The binder covers a surface with two parts on a glutamyl-tRNA amidotransferase from unclassified Chloroflexota. One is a helical patch of methionines, glycines and other mostly nonpolar residues, bordered by basic side chains. The other offers valines and alanines among arginines and a lysine.

Target sequence: MSLQDRVQTDIAAAMRAGDGLRRDVLRMVSSAAYNVEKRQGRPLTDDEYLAVLSREVKTRRESVEAFRAGGREDLVAKEETEIAIIGEYLPAALSEDEIAALVREGIAATGASSARDMGKVMGWLAPRTRGRADGKRLSELVVQALASADLAAHDVGTH

Starting binder: SEEKLIILGEILFELAEVAEEVEEYELEELKSEVDALLEKMDKIVEELEESDDDDEEADEKFERNVEKLRKGIEKLEKAIEEELQ

Structure prediction before any mutation:
Amino acid sequence: MSLQDRVQTDIAAAMRAGDGLRRDVLRMVSSAAYNVEKRQGRPLTDDEYLAVLSREVKTRRESVEAFRAGGREDLVAKEETEIAIIGEYLPAALSEDEIAALVREGIAATGASSARDMGKVMGWLAPRTRGRADGKRLSELVVQALASADLAAHDVGTH
Amino acid sequence: SEEKLIILGEILFELAEVAEEVEEYELEELKSEVDALLEKMDKIVEELEESDDDDEEADEKFERNVEKLRKGIEKLEKAIEEELQ
Repeated sequence: MSLQDRVQTDIAAAMRAGDGLRRDVLRMVSSAAYNVEKRQGRPLTDDEYLAVLSREVKTRRESVEAFRAGGREDLVAKEETEIAIIGEYLPAALSEDEIAALVREGIAATGASSARDMGKVMGWLAPRTRGRADGKRLSELVVQALASADLAAHDVGTH
Repeated sequence: SEEKLIILGEILFELAEVAEEVEEYELEELKSEVDALLEKMDKIVEELEESDDDDEEADEKFERNVEKLRKGIEKLEKAIEEELQ
């Protein structure tokens, strides 16, 4: 069963259960996926469907930050409930070890050696994490890895 | 400083995610805006590498530049949303 088929099935189940919020959230996801499918002119793969779900979560997290800054905790709670519903269809977040491994791989693949290369590393990481990794944590690990490489080069030069 | 580099790296990651969406969904009219933000990022990294850690004026400029970048990314994300409706 594809991810799209599962979402459609769960829309129908939410309707039968009288769960209007879940139904409406999943319908919004389905509508967003349909718009992408129509523009591409072909059905979405599960990976492409996951990208749609990840974008819907990201948009809602941005709304959470805006509503929280405005003191609207009632709207924050609504957005967080919607994020949780969509999150049921996303794969688990990458572990700390998996993130660290990807960072090392990205630095090696791009040949990054300094802060000016961070854009290359982040461009390599984005499609390979697909919303399963915290951007701040990725940045911390990239900065630490590049700083360690720079420090090791200094040590070699002075030994 | 390392803290400022971490902030820039986080923003670079957000921009990289947006750039991937623009490319994947073939949103040609938004590519120039992605490129403009990337160019601004490069200049900010350059300025950060040249500034002193105790330069209060450079700190304020950095924070203004970061805020402008975050708003530029937010605007671009909204434009993507409109294109996908």

The binder has three helices. The first lies across target M122 and its neighbours and reaches target V36, the second meets target A115 and R116, and the third touches target K58 and V36. All structures are computed, and each mutation's effect is inferred from a predicted interface, not measured.

What happens with E10G+F13T+A16I+E17G, all in the first helix? Binder F13 sits among target M122, L125, A126, G135 and L138, while E10 meets target K136 and S139, A16 touches M122, and E17 pairs with K58. The design is predicted to bind far worse. I16 adds target A126, but T13 keeps only G135 and the glycines contribute little. Emptying the aromatic site probably hurts, as may two helix-weakening glycines.

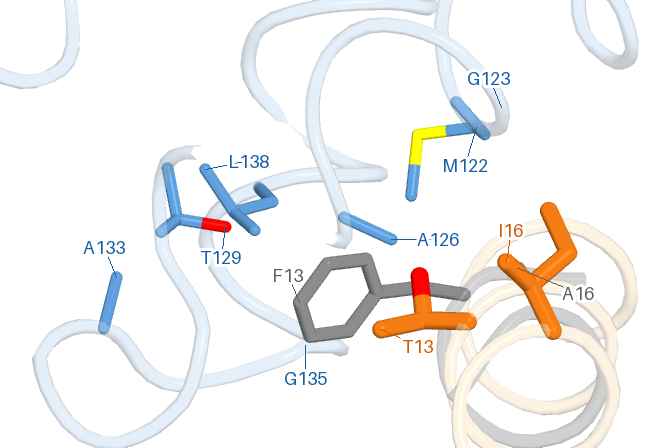
F13T and A16I near target M122, A126 and G135, with old side chains gray, new ones orange and target residues blue. Only one of the repeated predictions is pictured each time, with dashes for its possible hydrogen bonds; a bond that most other predictions lack is treated as absent in the text.

How does A16V+E20I+E21Y+L84S fare? These residues contact, respectively, target M122, P127 and R130, R55, and V36. The predicted loss is large. V16 shifts to target G123 and A126, I20 keeps P127 without the R130 salt bridge, and Y21 and S84 only graze the surface. A looser hold around target V36 and R55 may contribute.

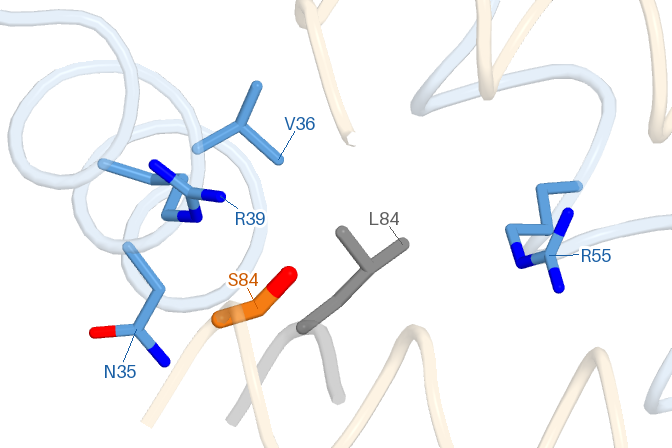
L84S near target N35 and V36.

What about E10A+E20L, replacing glutamates beside target K136 and R130? The ranking is about unchanged. A10 retains a backbone hydrogen bond with target S139, and L20 still rests on P127, suggesting that neither charge is essential.

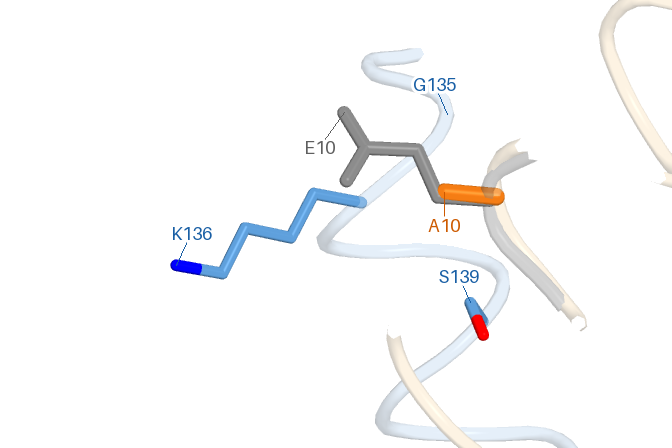
E10A beside target G135, K136 and S139.

Where does I6R+Y25F+E49Y+L84Q lead? Binder I6 lies on target E140 and V143, Y25 and L84 touch V36, and E49 pairs with R116. The modelled interface deteriorates sharply. F25 and Q84 keep target V36 and Y49 exchanges its salt bridge for a hydrogen bond to D150, but R6 only brushes V143. Both backbone hydrogen bonds with target S139 disappear, so the start of the first helix may be unseated.

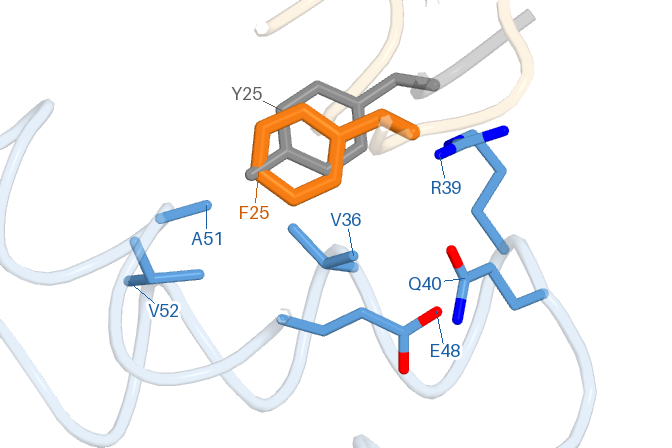
Y25F near target V36 and R39.

What follows from L12M+A16L+E17L+E20D? Binder L12 covers target M118, G119 and M122, A16 also meets M122, and the glutamates pair with K58 and R130. This trial scores about level with the start. M12 and L16 keep target M122, D20 is nearly out of reach, and L17 settles against A126 and R130. New packing may offset the lost salt bridges.

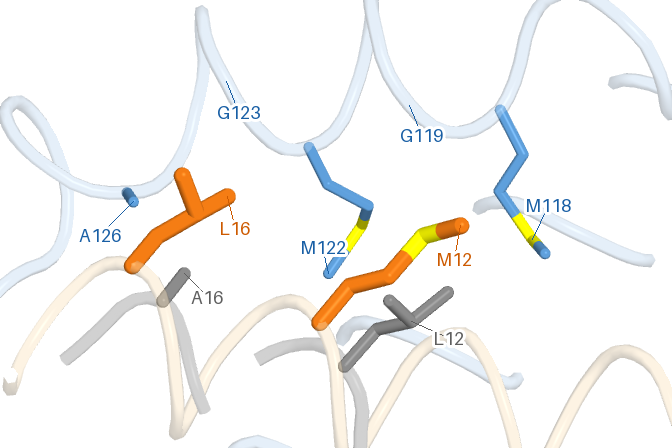
L12M and A16L near target M118 and M122.

How does the interface respond to E10K+V18S+E49R+E81M? Binder E10 and E49 lie against target K136 and R116, while V18 skims K58 and E81 skims R55 and T59. The design ranks far worse. It has no reliable placement, so its contacts cannot be read, though repulsion between the new positive charges and the basic border is plausible.

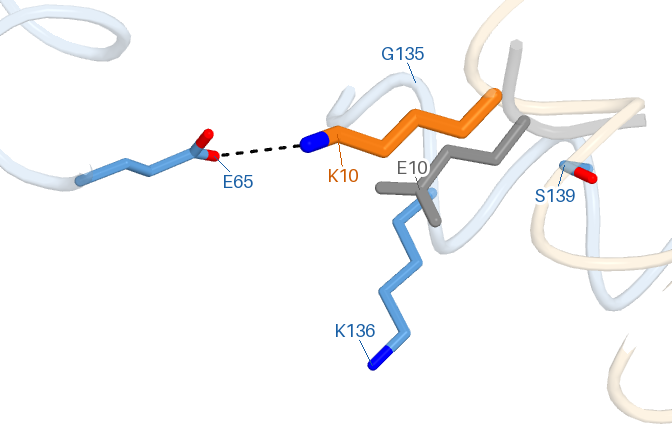
E10K with target G135, K136 and S139.

What does L8F+L12F+F13I+E21F do? Binder L8 grazes target M118, L12 and F13 share M122, and E21 rests on R55. It is predicted to bind worse. All three new phenylalanines find contacts, but I13 loses target L125 and G135, and F12 loses M118. Added bulk elsewhere apparently does not replace the ring at position 13.

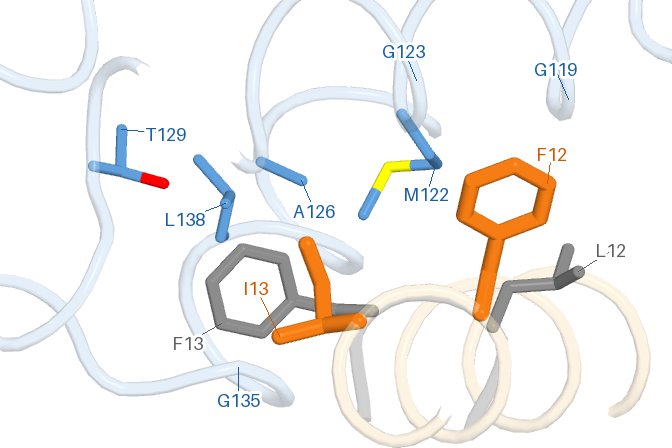
F13I and L12F around target M122, A126 and L138.

And E26Y+L84P, altering a loop residue that grazes target R39 and a third-helix residue lying on V36? This scores below the start. Y26 reaches target Q40, but P84 has no lasting contact. Proline probably both removes useful packing and disturbs the helix end.

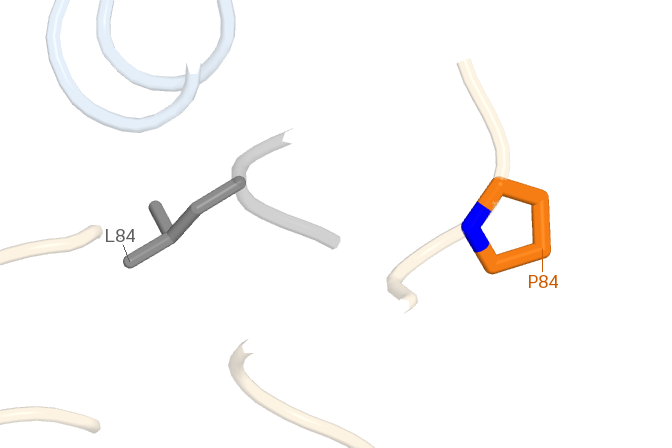
L84P with the old binder laid onto the new pose and no target residue near enough to draw.

What comes of Y25F+E77N? Binder Y25 touches target V36, and E77 pairs with K58 while sitting near the like-charged target E62. The result is a predicted gain, and both mutations enter the running best. F25 spreads over target V36, A51 and V52, and N77 hydrogen-bonds to K58. Dropping the hydroxyl may suit this nonpolar patch, and the amide may relieve repulsion. Neither mutation is isolated, and Y25F also appears in an earlier large loss.

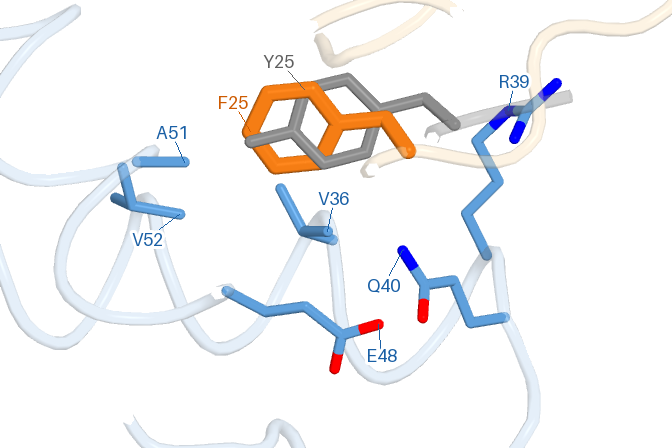
Y25F beside target V36, A51 and V52.

From there, how does L5N+E10Q+L12T+N77E compare? Binder L5 covers target A115 and V143, E10 meets K136 and S139, L12 lies on both methionines, and N77 bonds to K58. It scores far below the running best. N5 loses target V143, Q10 loses S139, T12 loses M118, and E77 again approaches E62. Thinner nonpolar packing and restored repulsion could both matter.

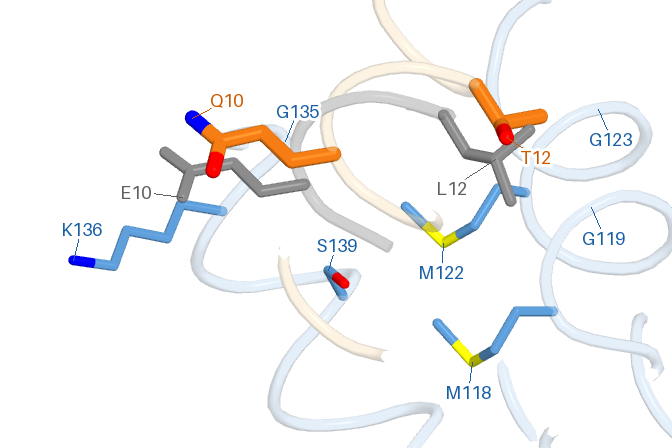
L12T and E10Q near target M118, M122, K136 and S139.

What should we expect of L8M+E10H+F25L+E26Q? Binder L8 is marginal, E10 lies by target K136, F25 covers the valine patch, and E26 now pairs with target R42. The modelled interface deteriorates. H10 preserves the old contacts, M8 and Q26 offer little, and L25 holds only target V36. Leucine may be too small to span the patch.

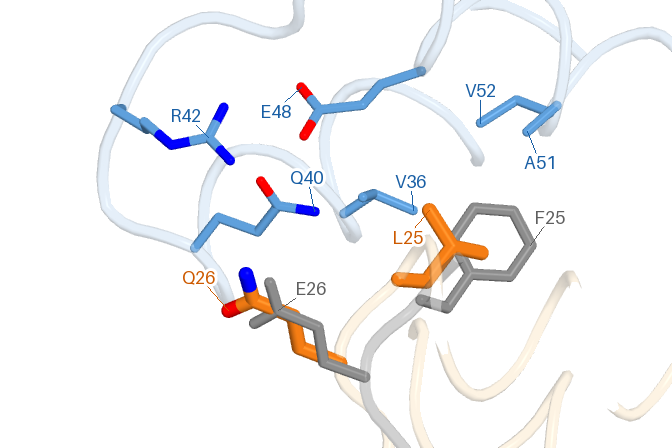
F25L and E26Q near target V36, R42, A51 and V52.

How do F13Y+V45I play out, at the aromatic site and against target A115? The prediction hardly moves. Y13 gives up target L125 but hydrogen-bonds to T129, and I45 adds R116. The site seems to accept either ring.

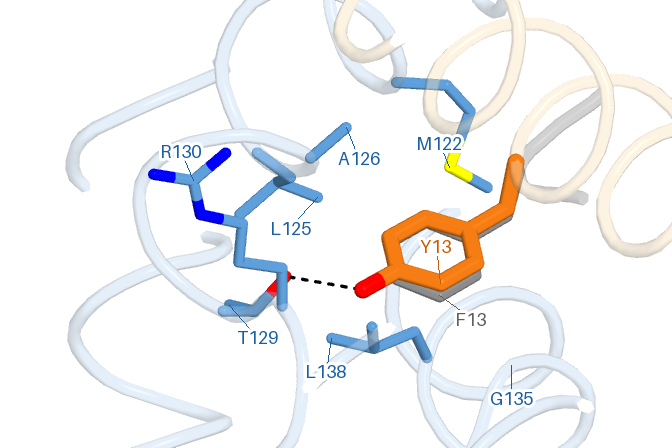
F13Y among target M122, L125, T129 and L138.

What if the set is L8M+F13Y+A16I+E24T? Binder L8 and A16 make only glancing contacts, F13 fills its site, and E24 meets target E48 and A51 and pairs with R130. Again the design ranks about the same. Y13 bonds to target T129, I16 touches A126, T24 keeps only E48, and M8 stays marginal. Small gains and losses may cancel.

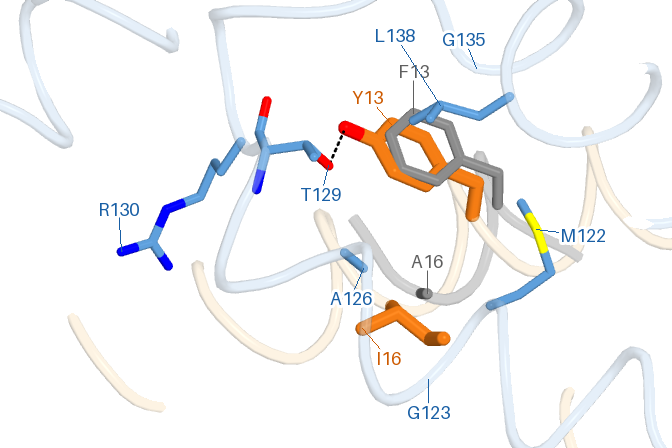
F13Y and A16I near target M122, A126 and T129.

In the third helix, what does N77R+I80W bring, where the old residues meet target K58 and R55? It ranks worse. W80 stays on target R55, and R77 pairs with E62 but brings positive charge beside K58. That repulsion, or binder F25 slipping off target V52, may explain the loss.

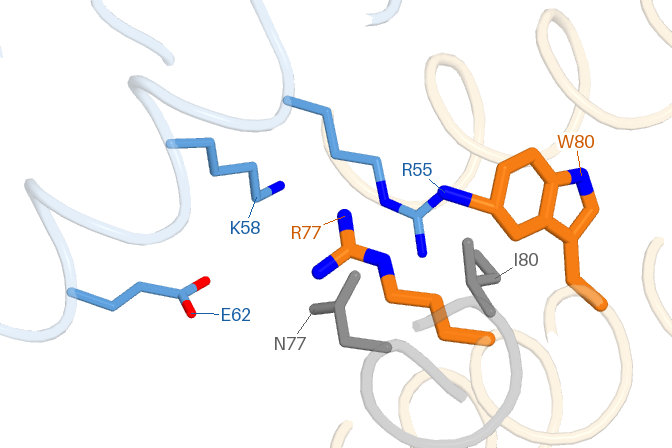
N77R and I80W near target R55, K58 and E62.

What about A16S+E17R, at two positions that now only skim target A126 and its neighbours? A large predicted loss follows. S16 remains marginal, while R17 presses against target R130. Like-charge repulsion is the likely cause, though serine may also weaken the helix.

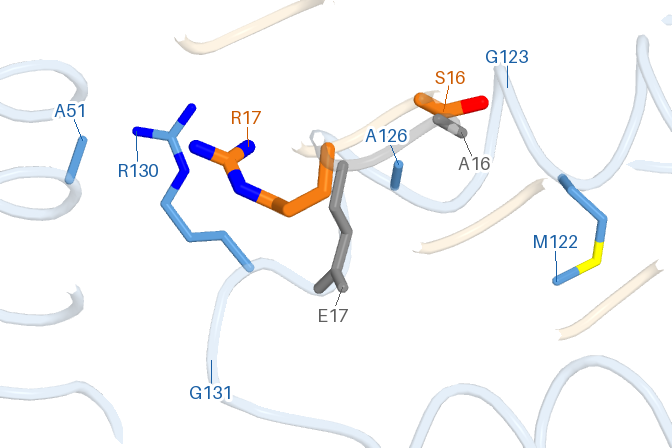
E17R and A16S near target A126 and R130.

How does L12N+F13Y+E17F+E26Q turn out? Binder L12 covers target M118, G119 and M122, F13 occupies the aromatic site, E17 grazes A126, and E26 pairs with R42. The modelled interface improves, and all four mutations are kept. N12 still meets both methionines, Y13 bonds to target T129, F17 lies on A126 and R130, and Q26 touches Q40. Binder E14 also gains a salt bridge with target K58. A ring against arginine is an attractive explanation, but this trial does not isolate it.

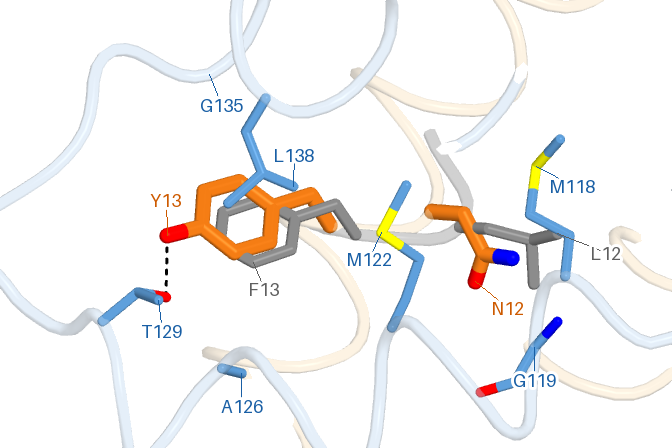
F13Y and L12N near target M118, M122 and T129.

The best design overall carries L12N+F13Y+E17F+Y25F+E26Q+E77N. It is predicted to bind far better than the start, with a confidently modelled interface.

Final binder: SEEKLIILGEINYELAFVAEEVEEFQLEELKSEVDALLEKMDKIVEELEESDDDDEEADEKFERNVEKLRKGIEKLNKAIEEELQ

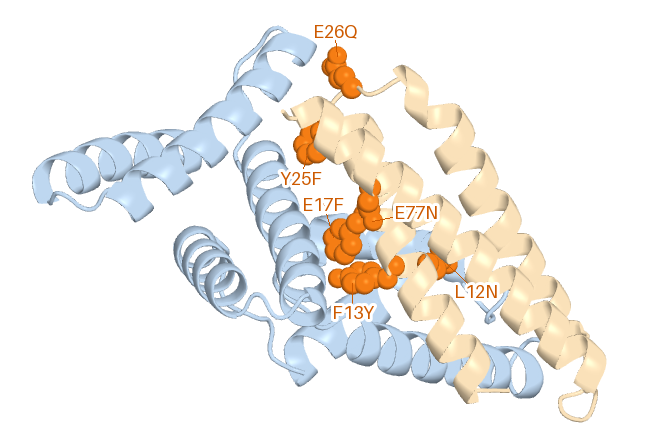
The final complex, with the target pale blue, the binder pale orange and side chains that differ from the start as orange spheres.

The predictions favor a long first helix that bridges both target patches with aromatic side chains. They prefer phenylalanine or tyrosine at binder position 13, among target M122, A126 and L138, and phenylalanine at 25, over V36, A51 and V52. Position 17 suits a nonpolar residue against target A126 and R130, phenylalanine in the best design. Binder L5, I6 and L84 appear worth keeping as anchors at either end, while position 12 accepts leucine, methionine or asparagine, each reaching both target methionines.

Around this core, the predictions favor a neutral amide at binder position 77, near target K58 and E62, and the best design sets glutamates against target R39, R55 and R116. They disfavor positive charge at binder positions 10, 17, 49 and 77, smaller side chains at 13 and 25, and glycine or proline in the contacting helices. Because every trial combines mutations, each of these preferences remains an inference.